# Side-chain edits in a minibinder against a bacterial FeS cluster biogenesis protein

The surface covered by the binder on its target, a bacterial FeS cluster biogenesis domain-containing protein, comprised a short helix, neighboring loops and part of a strand. It presented leucine and tyrosine side chains alongside charged and polar groups. All structures and outcomes described here were computed, and none rests on a binding measurement.

Target sequence: MTQATQPAKGIMMTEAALKHVLELRDKHGKDLCLRVGVKGGGCSGMSYTMDFEDPANIRPDDEVFDYDGFKVVSDPKSMLYIYGLVLDYSNALIGGGFKFMNPNATQTCGCGTSFSA

Starting binder, 64 residues: SPPMSPRRLRRVMNRFFRDLQKIIDEGDEDMDYEMVIKNFDRMLRENGGSEAQRRELRRLHRRV

Here is the predicted structure of the unmutated complex.
Amino acid sequence: MTQATQPAKGIMMTEAALKHVLELRDKHGKDLCLRVGVKGGGCSGMSYTMDFEDPANIRPDDEVFDYDGFKVVSDPKSMLYIYGLVLDYSNALIGGGFKFMNPNATQTCGCGTSFSA
Amino acid sequence: SPPMSPRRLRRVMNRFFRDLQKIIDEGDEDMDYEMVIKNFDRMLRENGGSEAQRRELRRLHRRV
């Protein structure tokens, strides 16, 4: 499940996802990085998180993935859940938006932002 | 899905074991250890992981 434009790493982005993320970053008007992670959510599930963040907040033990100067980061605990994640984006009128394709998950919720084992 | 090179797989698993061990030592009660370990076991099988790597993963499973 490796995206051809990037070496196989813990978190990958399709061209569609990268384009959309950069458009969102540009609306902020700052040189931000993207923090991708997980948090516990409700009974039976984990939720994916995505937040733009000041690169100054990157810690030494964070995993950093570079996309031509744009950084995607994740903490060590999150990486245990999401290693191999491919972030995609769909323009579909129904079910469109960011897609979290995680080979380590056995289920995802209907919106694609939650998962469970 | 295409397999990882042996060198790349070794690097990934070494980081995985180090980070998981640290989280176990810290006593994180909210982590779903069963899910994490099962998914990495699948990754090892799909990418040609060694018996030693799979044995070490089973050792960690017994601790959690």

The binder faced the target with two helices and their connecting loop. Each step applied one or more edits to the reference, meaning the best binder so far, and was compared with it.

## Step 1: p.Arg8Ile

Arg8, in the binder's first helix, lay against target Ala8 and hydrogen-bonded to its backbone. With isoleucine there, the variant ranked lower and was set aside. No reliable pose emerged, although isoleucine's inability to form that hydrogen bond may have contributed.

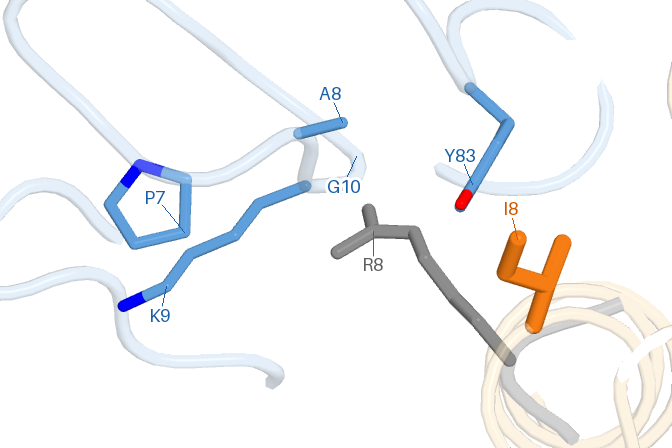
The p.Arg8Ile edit overlaid on the reference pose near target Pro7, Ala8 and Lys9, with the old side chain gray, the new one orange and target residues blue. Dashes in these pictures mark polar contacts in a single prediction; the discussion ignores those that don't recur across predictions.

## Step 2: p.Phe16Tyr, p.Lys22Asp and p.Asp32Ser

In the first helix, Phe16 contacted target Leu80 and Lys22 grazed target Asp61, while the backbone of loop residue Asp32 hydrogen-bonded to target Tyr81. Predicted binding was reduced, and the binder's placement was uncertain. A hydroxyl beside leucine or an acid near aspartate could each have been costly.

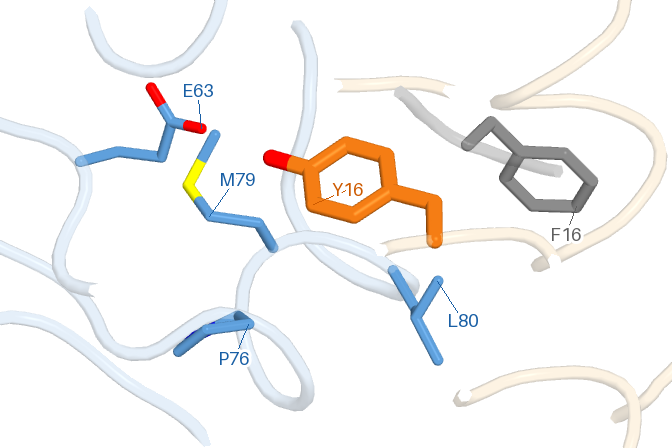
The p.Phe16Tyr edit beside target Glu63, Pro76, Met79 and Leu80.

## Step 3: p.Val12Tyr

Tyrosine replaced Val12, a first-helix residue resting on target Tyr83. The calculation disfavored this edit. New contacts could not be assigned, but a plausible reading is that the space beside the target's ring suited a compact side chain better than another ring.

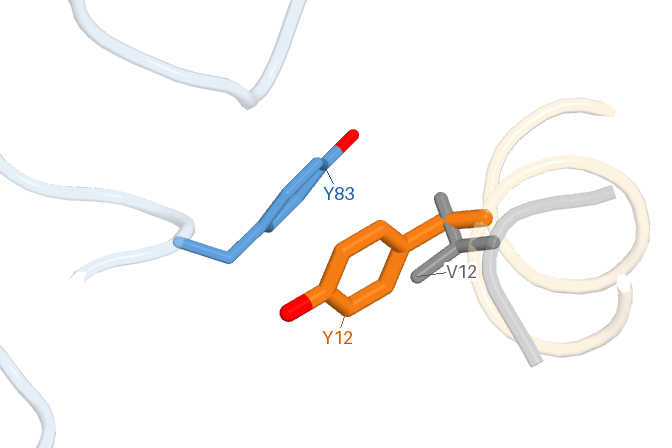
The p.Val12Tyr edit next to target Tyr83.

## Step 4: p.Phe16Ala, p.Lys22Glu and p.Arg42Tyr

Binder Phe16 met target Leu80, and Lys22 lay at the edge of target Asp61. Arg42, in the second helix, hydrogen-bonded to target Asn104 and the backbone of target Pro103. The combination ranked worse and gave no dependable pose. Lost hydrophobic bulk, lost hydrogen bonds and charge repulsion were all possible causes.

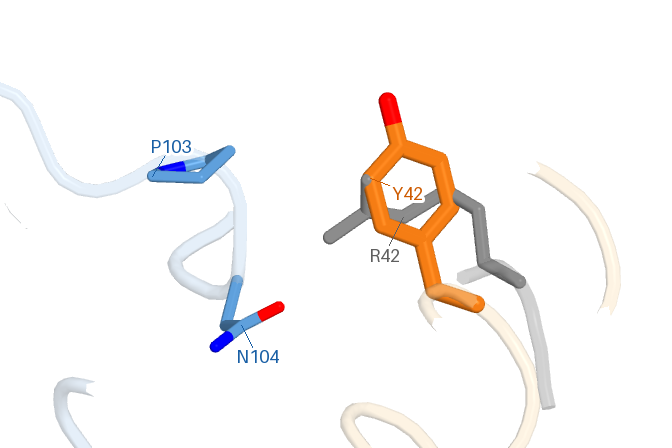
The p.Arg42Tyr edit overlaid on the reference pose at target Pro103 and Asn104.

## Step 5: p.Met31Arg

Met31, in the binder's loop, lay against target Lys77 and Tyr81. The predicted effect of arginine was negative. The complex was too uncertain to interpret, but a positive charge near the target's lysine was probably a poor substitute for a flexible nonpolar chain.

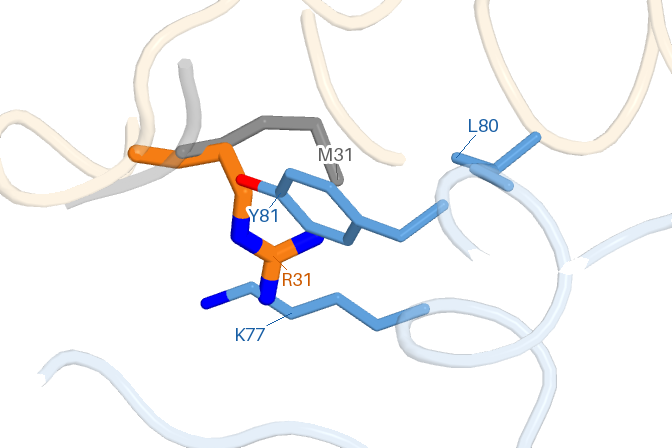
The p.Met31Arg edit overlaid on the reference pose at target Lys77, Leu80 and Tyr81.

## Step 6: p.Asp19Met and p.Val36Met

Asp19 in the first helix touched target Pro76, and Val36 in the second sat against target Leu80 and Tyr81. The double methionine variant ranked lower, with no well-defined placement. The longer chain at position 36 may have crowded the target helix, though neither edit was tested alone.

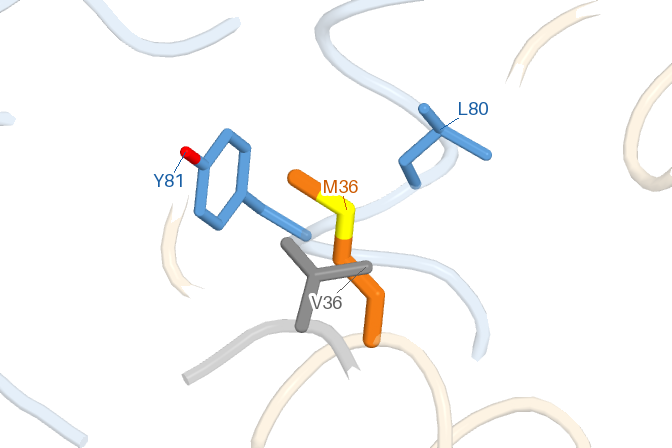
The p.Val36Met edit beside target Leu80 and Tyr81.

## Step 7: p.Asp28Leu and p.Arg42Glu

Binder loop residue Asp28 formed a salt bridge with target Lys77, while Arg42 donated hydrogen bonds to target Pro103 and Asn104. Replacing both reduced predicted binding, and the starting design remained the reference. The pose was unresolved, but leucine cannot form a salt bridge and glutamate cannot replace arginine as a donor, so either loss could have mattered.

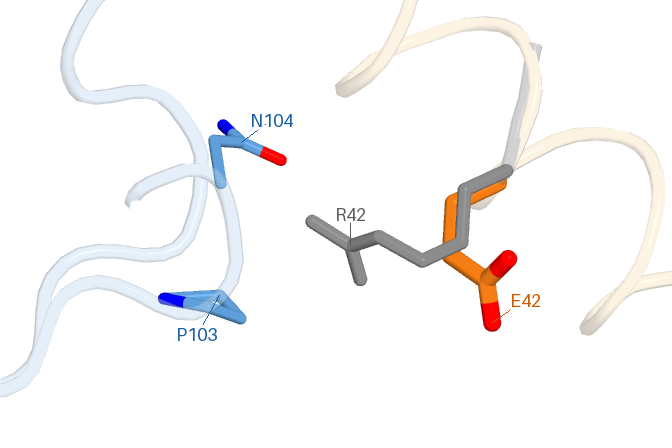
The p.Arg42Glu edit overlaid on the reference pose at target Pro103 and Asn104.

## Step 8: p.Lys38Arg and p.Asn39Ser

In the second helix, Lys38 had no persistent target contact, whereas Asn39 touched target Asn104 and hydrogen-bonded to its backbone. The pair ranked higher, and both edits were carried forward.

Ser39 still touched target Asn104 without the hydrogen bond, and Arg38 found no steady partner. Binder Arg8 and Asp19 also lost their packing against target Ala8 and Pro76, respectively. These contacts did not explain the gain.

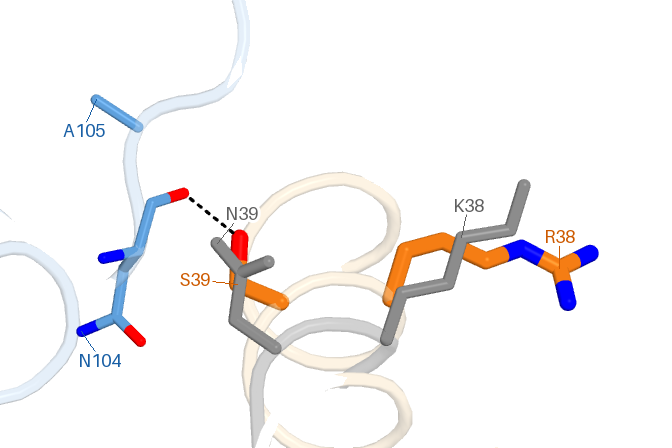
The p.Asn39Ser and p.Lys38Arg edits near target Asn104 and Ala105.

## Step 9: p.Arg8Glu, p.Lys22Arg and p.Phe40Leu

In the new reference, binder Arg8 only brushed target Pro7 and Ala8, Lys22 had no steady partner, and second-helix Phe40 lightly touched target Leu80 and Tyr83. The calculation favored the variant, which became the reference.

Glu8 settled against target Pro7, Arg22 grazed target Asp61 and Pro76, and Leu40 made no lasting target contact. Binder Phe16 gained contacts with target Met79 and Tyr83, and Asp19 no longer sat close to the like charge of target Glu63. The smaller residue at position 40 may have let the first helix seat better, but no single edit could be credited.

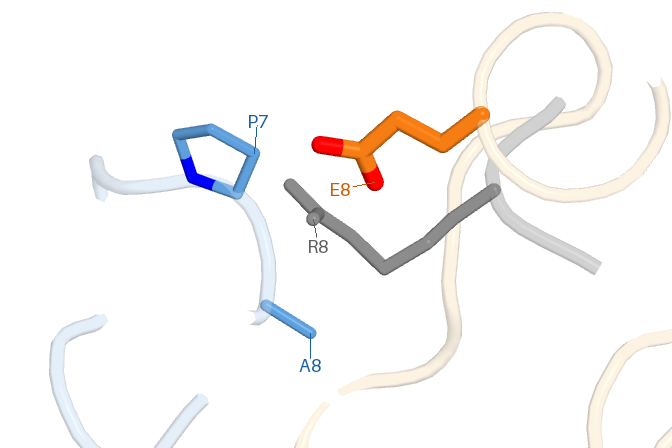
The p.Arg8Glu edit beside target Pro7 and Ala8.

## Step 10: p.Glu8Leu, p.Asp32Glu and p.Arg42Leu

Binder Glu8 contacted target Pro7, the Asp32 backbone bonded to target Tyr81, and Arg42 now only skimmed target Pro103 and Asn104. The variant ranked far worse and could not be placed reliably. Like the earlier variants lacking Arg42, it may have missed a hydrogen-bond donor there, although the accompanying edits again obscured the cause.

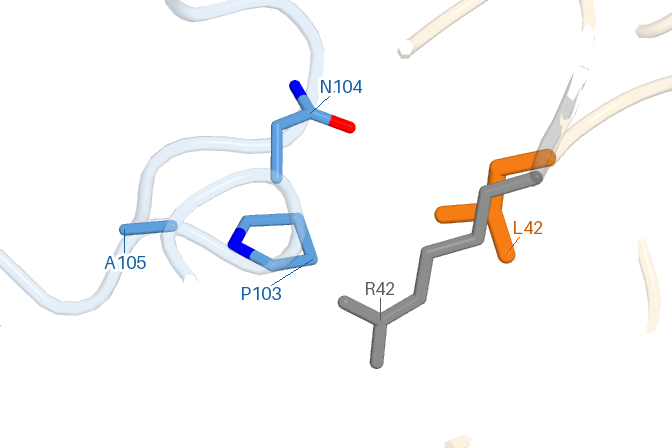
The p.Arg42Leu edit overlaid on the reference pose at target Pro103, Asn104 and Ala105.

## Step 11: p.Val12Phe and p.Val36Tyr

Aromatic residues replaced Val12, which touched target Tyr83, and Val36, which touched target Leu80 and Tyr81. The predicted effect was strongly negative, and no trustworthy pose resulted. Together with steps 3 and 6, this suggested that the valines occupied spaces too tight for large side chains.

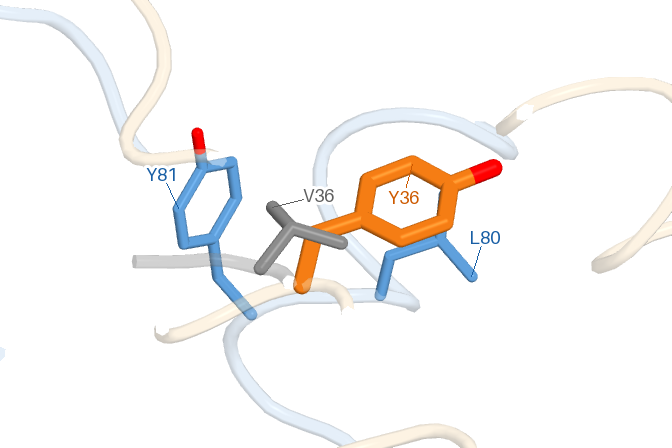
The p.Val36Tyr edit beside target Leu80 and Tyr81.

## Step 12: p.Phe16Leu

Binder Phe16 lay across target Met79, Leu80 and Tyr83. Leucine at this position improved predicted binding and was carried into the reference.

Leu16 retained target Leu80 and Tyr83 but gave up Met79, and binder Glu8 lost its packing against target Pro7. The gain therefore probably reflected fit rather than added contact: leucine kept the site hydrophobic while demanding less room than a rigid ring.

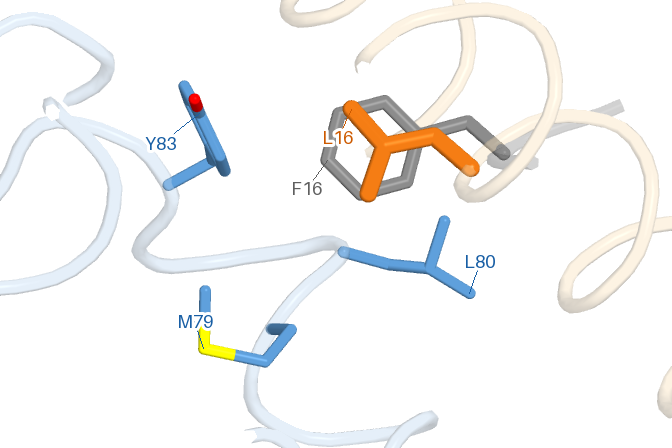
The p.Phe16Leu edit among target Met79, Leu80 and Tyr83.

## Step 13: p.Asp19Arg and p.Ile23Tyr

Along the first helix, Asp19 touched target Pro76 and Ile23 touched target Lys77. Predicted binding was essentially unchanged, so the reference was kept.

In a shifted pose, Arg19 formed a salt bridge with target Glu63 and contacted target Pro76 and Leu80. Tyr23 lay against target Lys77 and Leu80, hydrogen-bonding to the lysine's backbone, and Arg38 reached target Ala117. However, binder Arg15 lost its hydrogen bond to the backbone of target Asp61, and Met31 left target Tyr81. Gains and losses apparently cancelled.

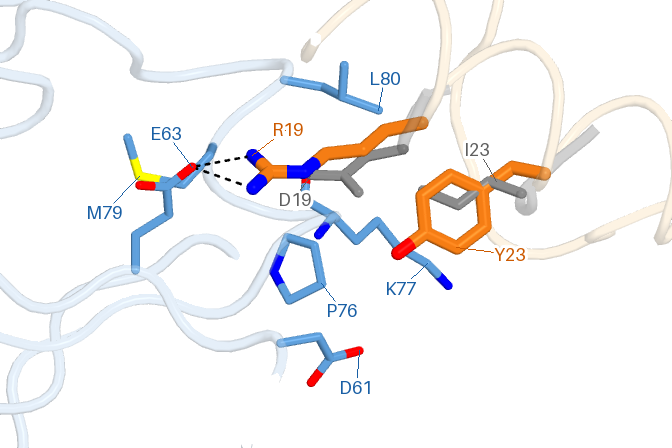
The p.Asp19Arg and p.Ile23Tyr edits near target Glu63, Pro76, Lys77 and Leu80.

## Step 14: p.Gln21Glu and p.Ser39Asn

Gln21 in the first helix had no stable target contact, and Ser39 rested on target Asn104. The variant ranked about level with the reference and was not adopted.

Glu21 also lacked a steady partner. The restored Asn39 hydrogen-bonded to target Asn104 and the backbone of target Leu80, and binder Leu16 reached target Met79. These additions brought no net benefit, suggesting that position 39 tolerated either small polar residue.

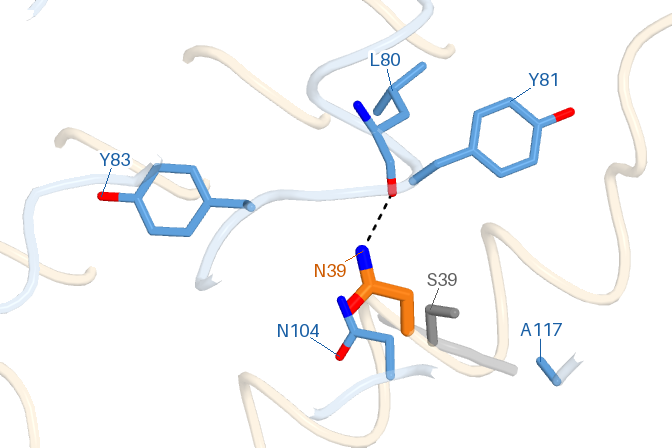
The p.Ser39Asn edit near target Leu80, Tyr81, Tyr83 and Asn104.

## Step 15: p.Val12Arg and p.Arg38Val

Binder Val12 sat against target Tyr83, while Arg38 had no regular partner. The calculation strongly disfavored their replacement.

Arg12 kept the tyrosine contact and formed a salt bridge with target Glu63, and Val38 grazed target Asn104. The pose moved: the backbone of binder Asp30 bonded to target Tyr81, and Met35 exchanged target Met46 for Asn104 and Phe115. As with the aromatic edits at position 12, added bulk may have disturbed the fit, although p.Arg38Val could also have contributed.

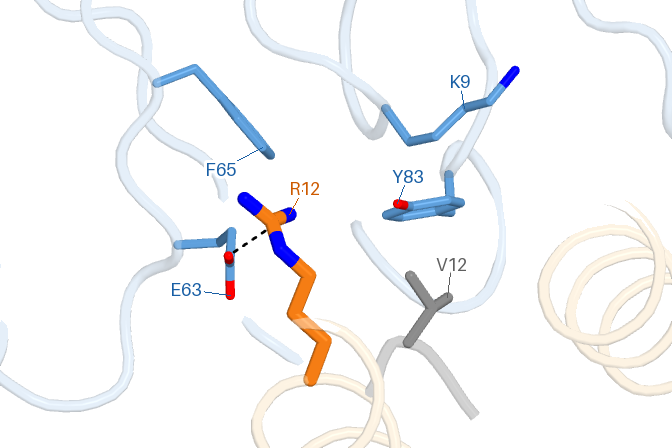
The p.Val12Arg edit among target Lys9, Glu63, Phe65 and Tyr83.

## Step 16: p.Asp30Ile and p.Asp32Tyr

In the binder's loop, Asp30 lightly touched target Lys77 and Tyr81, and Asp32 met that tyrosine through both packing and a backbone hydrogen bond. The variant ranked far lower and was discarded. Its contacts could not be established. Aspartates often stabilize turns and helix starts, so bulky replacements may have altered the loop's shape.

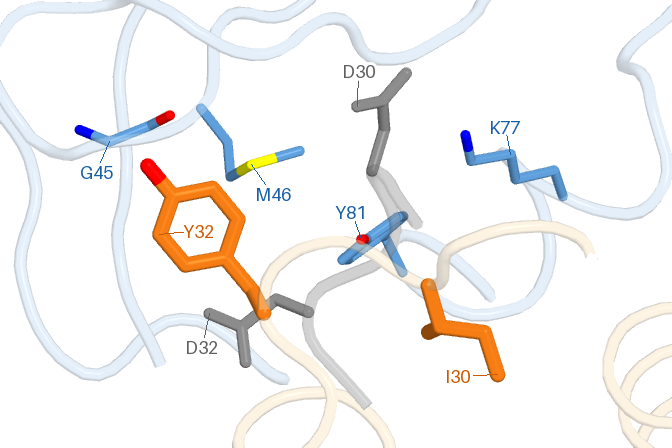
The p.Asp32Tyr and p.Asp30Ile edits overlaid on the reference pose near target Met46, Lys77 and Tyr81.

## The final design

The best design was the variant from step 12, which ranked far higher than the start and had a confidently predicted interface. It carried p.Arg8Glu, p.Phe16Leu, p.Lys22Arg, p.Lys38Arg, p.Asn39Ser and p.Phe40Leu.

Final sequence: SPPMSPRELRRVMNRLFRDLQRIIDEGDEDMDYEMVIRSLDRMLRENGGSEAQRRELRRLHRRV

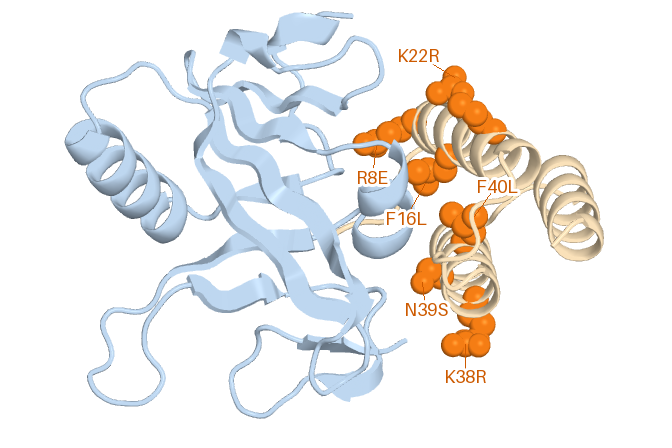
The whole final complex, with the target pale blue, the binder pale orange and side chains that differ from the start as orange spheres.

## What the target wants from a binder

The predictions favored moderately sized nonpolar side chains over target Leu80, Tyr81 and Tyr83. Binder Val12, Leu16, Leu20, Met31, Met35, Val36 and Met43 supplied this surface. Single edits supported valine over tyrosine at position 12, leucine over phenylalanine at 16, and methionine over arginine at 31.

Around that patch, the favored model paired binder Arg15 with target Glu63, Asp28 with target Lys77, and Arg42 with target Pro103 and Asn104. It also kept a small polar residue at position 39 and a loop backbone hydrogen bond from Asp32 to target Tyr81. Support for these features came only from modelled contacts and combined edits.

The predictions argued against large side chains at binder positions 12 and 36, positive charge at 31, and replacement of Arg42 or the loop aspartates, though most of these edits were tested in combination. Overall, they favored a close hydrophobic fit over extra salt bridges or hydrogen bonds that came with a shifted pose.